The binder covers a surface of the molybdenum cofactor biosynthesis protein MoaE, from Chloroflexota, where the end of a helix runs into a strand and the C-terminal tail, with another strand and helix alongside. Exposed aromatic side chains lie here among charged residues and accessible backbone. Every structure and outcome below is a model's prediction, plausible perhaps, but not measured.

Target sequence: MEIVIQLTEQPLQREQLVAAVAHSSLGGIVIFEGVVRDNARGKQVRYLEYDVYKEMAEEQIRAIVITAGEKWGVERVAVAHRTGRLEIGEASVIIVVGTPHRAEAFEACRYIIDTLKATVPIWKKEVATNGEEWVEG

Starting nanobody: QVQLVESGGGLVQAGDSLRLSCAASGRTDSINAMGWFRQAPGKERERVASIVIITGITDYADSVKGRFTISRDNAKRTLYLQMNTLKPEDTAVYYCAARDSDDLQYWGQGTQVTVSS

Structure prediction before any mutation:
């Protein structure tokens, strides 16, 4: 199984992540992209910052992906998550899953994102225009 | 919705210990991580410690490793921060935080900890 994990302050490169997963033996590729929304209730949000302990988060993500491989025969996976600052509309997370057949790709991709959100402690800070502050929700 | 209420702050001397508590109430069944953050005057809020609810995996800021311990009482839905060997630089308002499965974050109103030399 080929695994790419990126925790990066740079904008996520969807095309590079898809290229890392694409292979002539795979008929199913599923991409999940989590995008930062602009409707932080009652607040004008300028940008977000993600705070994550990279080494621990990478180890946890790797374990999740290995489990998905065991359950669904996933052959190639890329998981990328932004750290630090990102703008509204940018992707915070991209998951690309490659399998021989489509059904396993959908199930594995869903498992990976749901488990990542449940078990990998990633915290965010919303920064408002003209006055930086921690903002709830 | 989730409500978080901190308690246990106060004025202590350097070297003392203090235990903070955070009572969680409301719709807590979807909370997957909790943590403690702090904000000193004139500084940005920083993460102090966090815990993943299902796995119990903890994480600490370098400045508090070996001195602070995060723990949780699942039955009482209470988060704790045991703070040992306190230093004046630990003086801050301490906030309890929770994160749910939809990435919404909830914050308490904070409790003041003041460490005098």
């Amino acid at each position: 199984m080929e695994i790419v994990i990126q925790l990066t302050e740079q904008p996520l490169q969807r095309e590079q992540l898809v290229a890392a997963v694409a292979h002539s033996s795979l008929g199913g590729i599923v991409i999940f992209e989590g995008v930062v929304r602009d409707n932080a209730r009652g607040k004008q949000v300028r940008y977000l910052e993600y705070d994550v302990y990279k080494e621990m988060a990478e180890e946890q993500i790797r374990a999740i992906v290995i489990t998905a491989g065991e359950k669904w025969g996933v052959e190639r996976v890329a998981v990328a998550h932004r750290t630090g600052r990102l703008e509204i509309g940018e992707a915070s997370v991209i998951i690309v899953v490659g399998t021989p057949h489509r059904a396993e790709a959908f199930e594995a991709c869903r498992y990976i994102i749901d488990t990542l959100k449940a078990t990998v402690p990633i915290w965010k800070k919303e920064v408002a225009t003209n006055g930086e502050e921690w903002v709830e929700g | 919705q989730v409500q978080l209420v901190e308690s246990g702050g106060g004025l202590v001397q350097a070297g003392d210990s203090l235990r903070l508590s955070c009572a969680a109430s409301g719709r807590t069944d979807s909370i997957n991580a909790m943590g403690w953050f702090r904000q000193a005057p004139g500084k940005e809020r920083e993460r102090v410690a966090s815990i993943v609810i299902i796995t119990g995996i903890t994480d600490y800021a370098d400045s508090v490793k070996g001195r602070f311990t995060i723990s949780r009482d699942n039955a009482k839905r209470t988060l704790y921060l045991q703070m040992n060997t306190l230093k004046p630089e630990d003086t801050a308002v301490y906030y309890c935080a929770a994160r749910d499965s939809d990435d919404l974050q909830y914050w308490g109103q904070g409790t003041q900890v003041t460490v005098s030399s």

Numbering runs sequentially along each chain and follows no antibody scheme. All mutations are in the binder, and each trial modifies the current lead, initially the starting nanobody.

The first trial changes Asn32 to Leu in CDR1, where the asparagine hydrogen-bonds to the backbone of target Lys117 and rests on Ala118. The variant underperforms in silico, and the model cannot place it reliably. A branched hydrocarbon may suit this partly polar helix end less well than a compact amide.

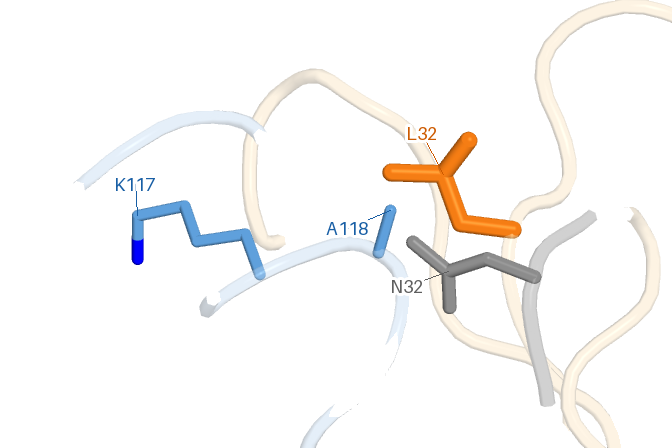
Asn32 to Leu beside target Lys117 and Ala118, with the old side chain gray, the new one orange and target residues blue. Only one of the repeated predictions is pictured each time, with dashes for its possible hydrogen bonds; a bond that most other predictions lack is treated as absent in the text.

The next trial combines Ser50 to Tyr and Thr58 to Arg in CDR2 with Ser101 to Val in CDR3. Ser50 lies against target Trp123, while the others graze target Met56 and Lys117, respectively. This combination underperforms in silico and has no dependable pose. Tyrosine could crowd the tryptophan, though any of the mutations may be responsible.

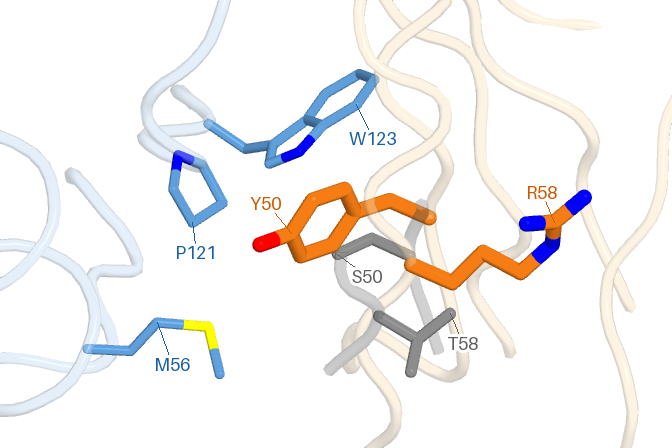
Ser50 to Tyr and Thr58 to Arg, with target Met56, Pro121 and Trp123.

Val52 to His in CDR2 comes with Arg99 to Met and Ser101 to Gln in CDR3. Val52 contacts target Thr119 and Pro121, and Ser101 brushes target Lys117. Arg99 lies on target Trp123 and hydrogen-bonds to the backbone of Lys117, Val120 and Ile122. In silico, the variant underperforms, and its placement is uncertain. Methionine cannot donate those hydrogen bonds, a plausible but unisolated cause.

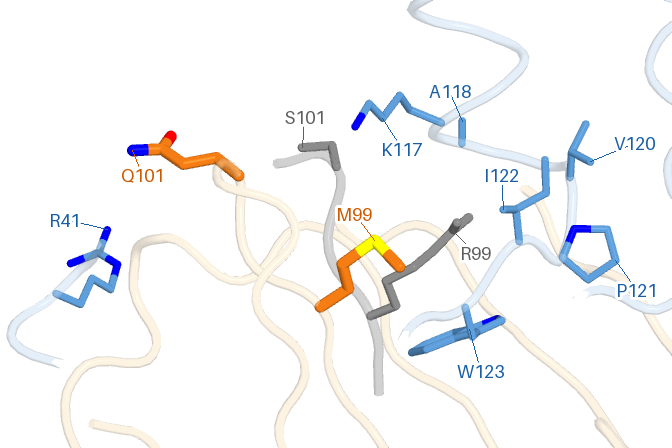
Arg99 to Met and Ser101 to Gln, near target Lys117, Val120, Ile122 and Trp123.

Another trial makes Gly35 to Glu in CDR1, Asp59 to Tyr in CDR2 and Gln105 to His in CDR3. Gly35 skims target Trp123, Asp59 meets target Tyr53 and Met56, and Gln105 lies along target Trp123 and Lys124, bonding to the latter's backbone. The result underperforms in silico, without a trustworthy pose. Forcing a charge in beside the tryptophan is one possible cause.

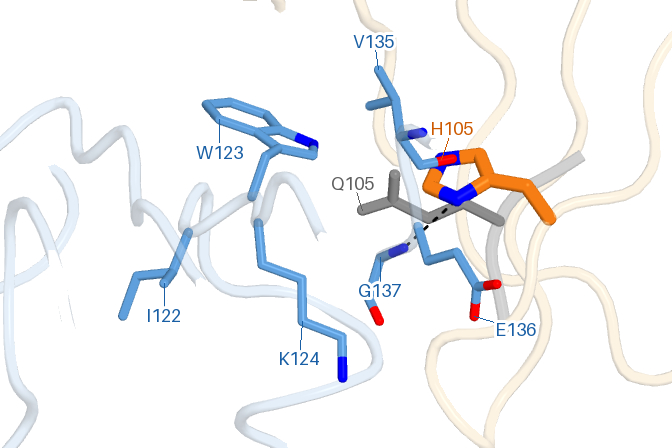
Gln105 to His, with target Trp123, Lys124 and Gly137.

Asp59 to Ser, made alone, shortens the side chain touching target Tyr53 and Met56. It performs on a par with the current lead in silico and is not kept. Serine retains both contacts, although binder Val52 loses target Pro121. The negative charge appears dispensable.

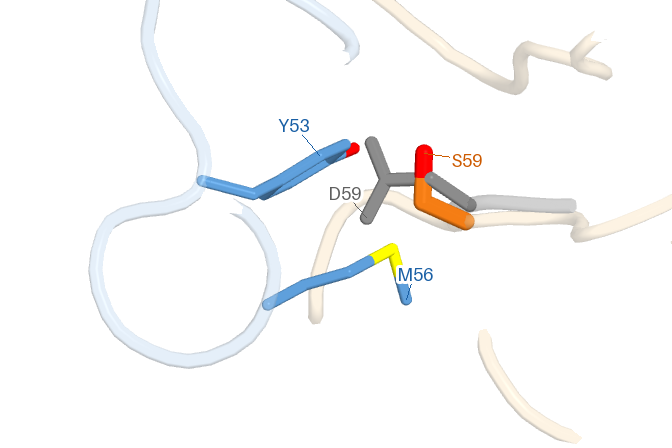
Asp59 to Ser beside target Tyr53 and Met56.

Asn32 to Phe, Ala33 to Val and Ala97 to Met enlarge residues in CDR1 and CDR3. Asn32 sits at target Lys117 and Ala118, while Ala97 presses on target Trp123 and Ala33 just reaches it. Together they underperform in silico, leaving no reliable pose. Position 32 may again resist a large hydrophobe, or methionine may crowd the tryptophan.

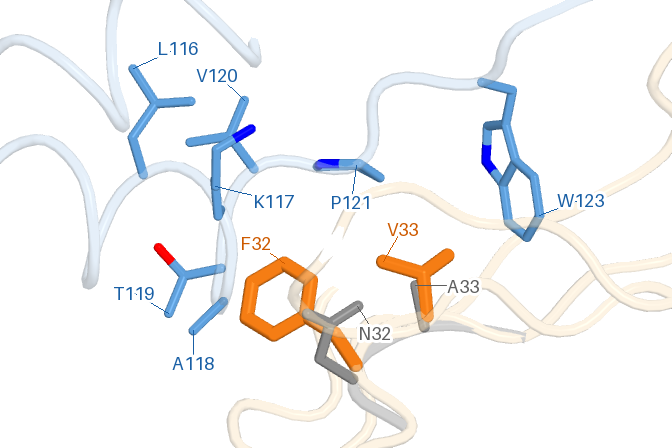
Asn32 to Phe and Ala33 to Val, overlaid on the earlier design's pose near target Lys117, Ala118 and Trp123.

The following trial introduces Val52 to Phe, Asp59 to Val and, in CDR3, Ala98 to Asn. The old residues touch target Thr119 and Pro121, Tyr53 and Met56, and (faintly) Trp123, respectively. The variant ties with the current lead in silico and is set aside. Phe52 keeps only Pro121, while Val59 and Asn98 inherit their predecessors' contacts. Binder Ser50 gains hydrogen bonds to target Tyr53 and Trp123, but Asn32 loses its own, so the changes may cancel.

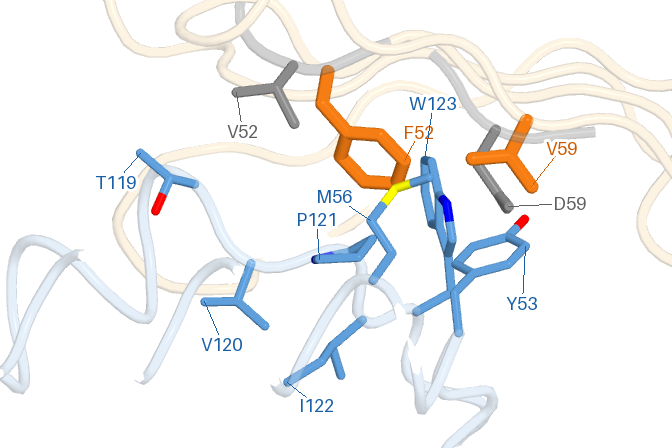
Val52 to Phe and Asp59 to Val, with target Tyr53, Met56, Thr119 and Pro121.

Thr55 to Asn and Ile57 to Ala in CDR2 accompany Asp102 to Arg in CDR3. Thr55 grazes target Thr119, Ile57 rests on target Met56, and Asp102 has no lasting partner. Performance in silico is essentially unchanged, and the current lead stays. Ala57 only brushes target Gln60 and the others make no stable contact, suggesting that these positions are peripheral.

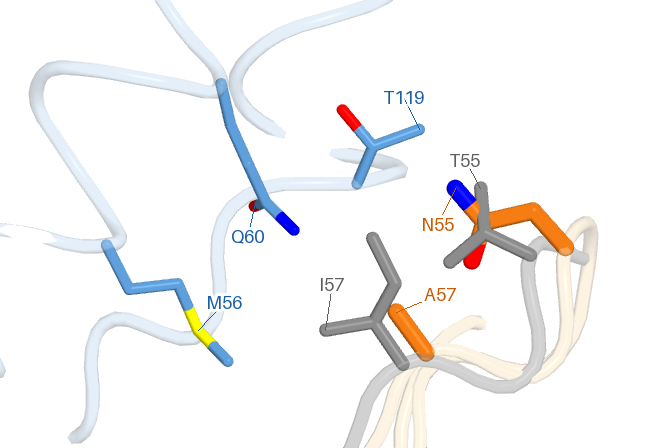
Ile57 to Ala and Thr55 to Asn, near target Met56, Gln60 and Thr119.

Gly35 to Arg and Ser50 to Gly alter residues that skim and press on target Trp123, respectively, while Leu104 to Lys changes a CDR3 residue with no consistent contact. The variant underperforms in silico and cannot be positioned with confidence. Arginine may not fit where glycine sits, but its effect is not separable here.

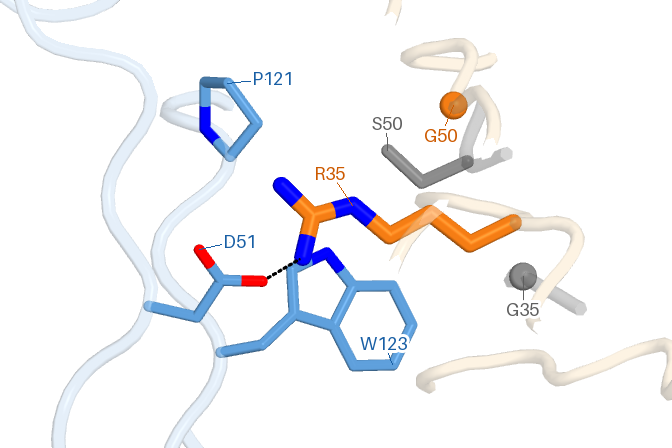
Gly35 to Arg and Ser50 to Gly, with target Asp51, Pro121 and Trp123.

Next come Ala33 to Ile, Arg99 to Lys and Leu104 to Ile. Ala33 hardly reaches target Trp123, Arg99 lies on it while bonding to nearby backbone, and Leu104 is unengaged. This design outperforms the current lead by a wide margin in silico, and all three mutations carry forward. Ile33 spreads across target Ala118, Thr119, Pro121 and Trp123, and Ile104 reaches target Gly137. Lys99 keeps Trp123 and the bond to Ile122. Fuller hydrophobic packing probably helps, although no mutation is isolated. Binder Asn32 loses its hydrogen bond, so that bond alone is unlikely to explain the trouble with leucine there.

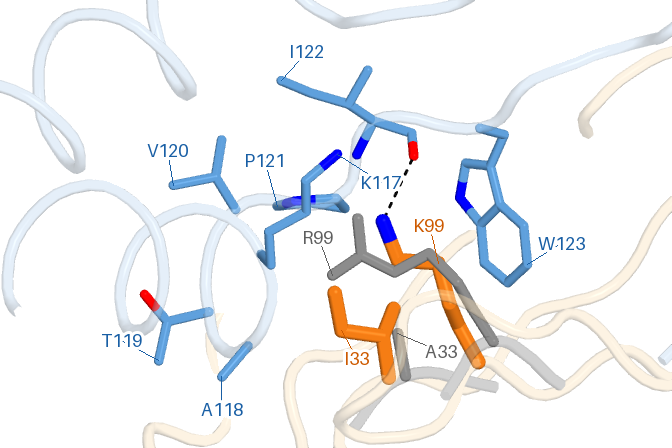
Arg99 to Lys and Ala33 to Ile, with target Ala118, Thr119, Pro121, Ile122 and Trp123.

Gly35 to Met, on its own, adds a side chain where the binder just meets target Trp123. It underperforms severely in silico, with no credible pose. Since acidic, basic and now hydrophobic replacements all appear in such variants, lack of room is the likeliest explanation.

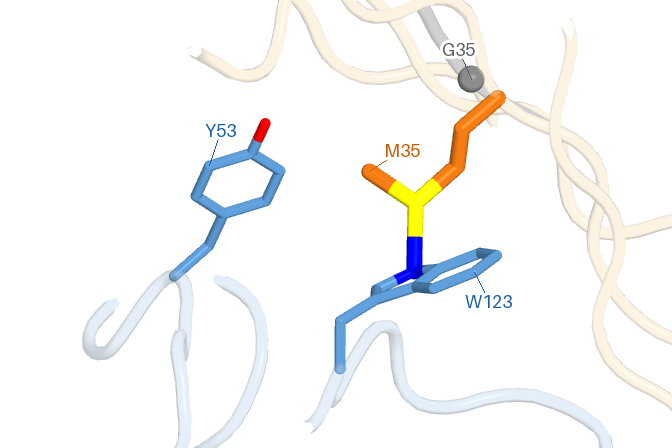
Gly35 to Met beside target Tyr53 and Trp123.

Tyr106 to Trp enlarges a CDR3 ring that rests on target Gly137. The variant outperforms in silico and becomes the current lead. Trp106 itself only grazes Gly137, so its direct contacts do not explain the gain. The loop may settle differently: binder Ser101 now contacts target Lys117, Asp103 bonds to target Lys124, and Trp107 bonds to the backbone of target Trp134, although Lys99 loses its bond to target Ile122.

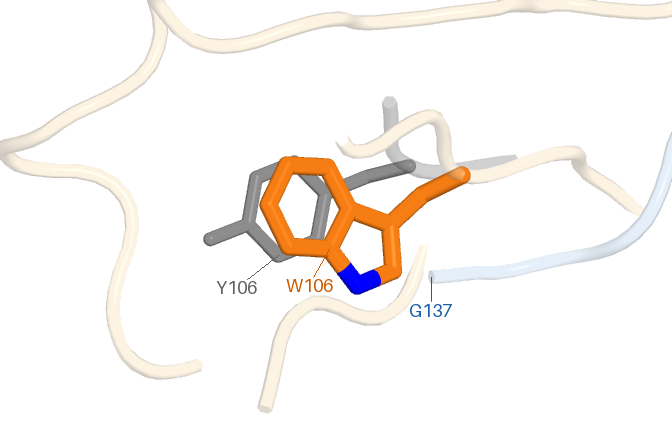
Tyr106 to Trp beside target Gly137.

Asp59 to Ser returns with Lys99 to Leu and Gln105 to Met. Asp59 now touches target Met56 and Lys99 lies on target Trp123. Gln105 contacts target Trp123 and Lys124 and hydrogen-bonds to the backbone of Lys124 and Gly137. The combination underperforms heavily in silico and lacks a convincing pose. Serine was tolerated earlier, so suspicion falls on removing the polar tips at positions 99 and 105.

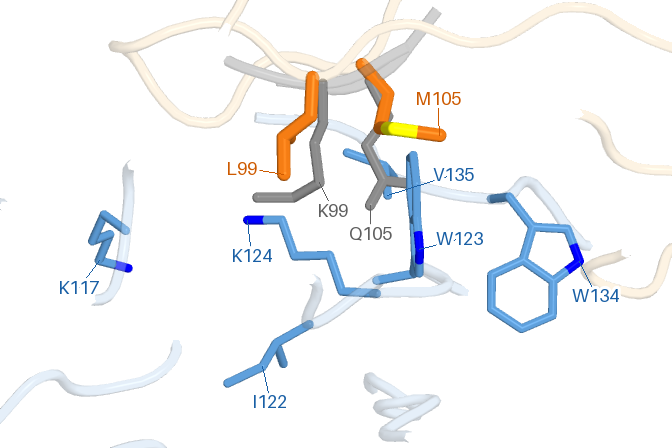
Gln105 to Met and Lys99 to Leu, with target Ile122, Trp123 and Lys124.

Thr55 to Asn, Asp59 to Tyr and Ser101 to Gln are then tried together. Thr55 has no persistent contact, Asp59 meets target Met56, and Ser101 meets target Lys117. The design outperforms in silico, and the current lead takes all three. Tyr59 spans target Tyr53, Met56 and Pro121, Gln101 adds a hydrogen bond to the backbone of target Asp114, and Asn55 brushes target Thr119. Binder Arg47 and Ser50 also engage target Tyr53. The ring plausibly covers a patch too broad for aspartate, but the credit is shared. Tyr59 and Gln101 each appeared in a weaker variant earlier, so their context evidently matters.

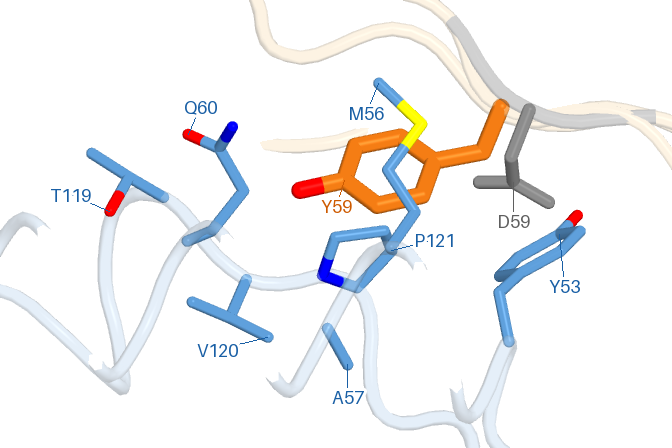
Asp59 to Tyr, with target Tyr53, Met56 and Pro121.

Tyr59 to Asp, Ile104 to Glu and Trp106 to Tyr replace residues that contact, respectively, target Tyr53, Met56 and Pro121, target Arg41 and Gly137, and now target Glu136. In silico, this variant underperforms by a large margin. Asp59 retains only Met56, Tyr106 shifts to Gly137, and binder Ser50 lets go of target Tyr53. Glu104 forms a salt bridge with Arg41, which apparently cannot offset the lost packing and hydrogen bonds.

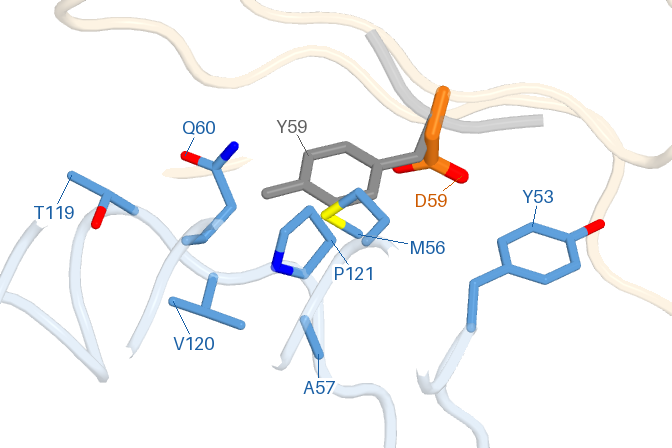
Tyr59 to Asp, with target Tyr53, Met56 and Pro121.

Ser50 to Ile comes with Tyr59 to Met and Ile104 to Leu. Ser50 hydrogen-bonds to target Tyr53 and Trp123 and touches Pro121, Tyr59 covers the adjoining patch, and Ile104 meets target Arg41 and Gly137. The variant sharply underperforms in silico. Ile50 touches Pro121 and Trp123 without hydrogen bonds, Met59 keeps tyrosine's partners, and Leu104 loses Arg41. Binder Asp103 also loses its bond to target Lys124. Removing the serine hydroxyl is a likely contributor, though untested alone.

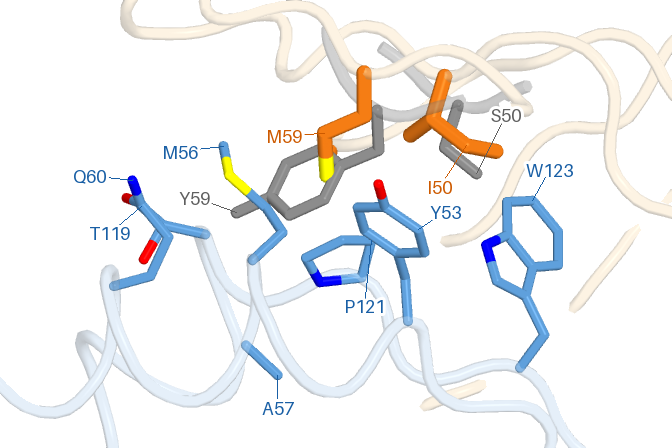
Tyr59 to Met and Ser50 to Ile, with target Tyr53, Met56, Pro121 and Trp123.

A further trial makes Ile33 to Leu, Asp103 to Asn and Trp106 to Gln. Ile33 now lies on target Val120, Pro121 and Trp123, Asp103 pairs with target Lys117 and bonds through its backbone to Lys124, and Trp106 rests on target Glu136. The result underperforms greatly in silico. Leu33 misses Val120, Asn103 keeps only the backbone bond, and Gln106 finds no stable partner. Losses of shape fit and charge pairing probably add up.

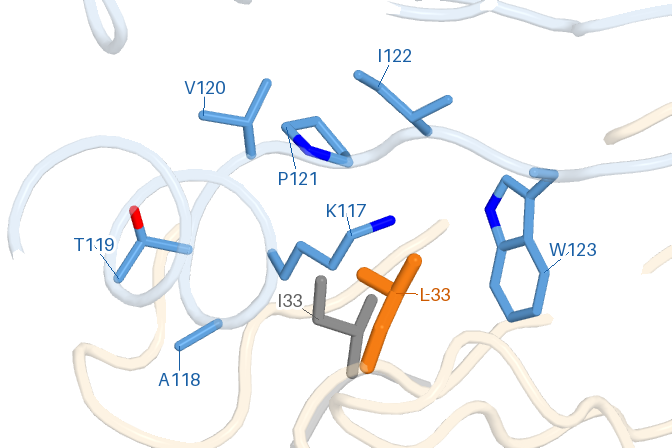
Ile33 to Leu, with target Val120, Pro121 and Trp123.

The best design carries Ala33 to Ile, Thr55 to Asn, Asp59 to Tyr, Arg99 to Lys, Ser101 to Gln, Leu104 to Ile and Tyr106 to Trp. It far outperforms the starting nanobody in silico, with a confidently predicted interface.

Final sequence: QVQLVESGGGLVQAGDSLRLSCAASGRTDSINIMGWFRQAPGKERERVASIVIINGITYYADSVKGRFTISRDNAKRTLYLQMNTLKPEDTAVYYCAAKDQDDIQWWGQGTQVTVSS

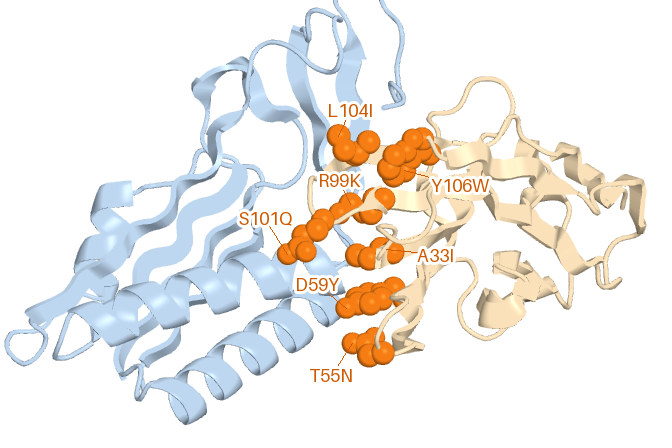
The whole final complex, with the target pale blue, the binder pale orange and side chains that differ from the start as orange spheres.

The predictions favor a binder built around target Trp123 and Pro121. Binder Ile33, Phe37, Ala97, Lys99 and Gln105 surround the tryptophan, with glycine at 35 apparently leaving it room. A small hydroxyl side chain at binder position 50 bonds to target Tyr53 and Trp123, and an aromatic ring at 59 covers target Tyr53, Met56 and Pro121. Along the target's tail, the model prefers tryptophan at binder position 106, with Ile104 and Trp107 also in contact.

Around this core, the favored design supplies polar partners: binder Gln101 for the backbone of target Asp114, Asp103 for target Lys117, and Gln105 for the backbone of target Lys124. Framework Glu44 and Arg47 pair with target Lys125 and Asp51, though neither was varied. Binder positions 55, 57 and 102 look tolerant. The clearest things to avoid are a long side chain at 35 and leucine at 32. With less certainty, because they were tested only in combination, the predictions also disfavor replacing Ser50, making 99 or 105 hydrophobic, neutralizing Asp103, and trading hydrophobic packing for a peripheral salt bridge.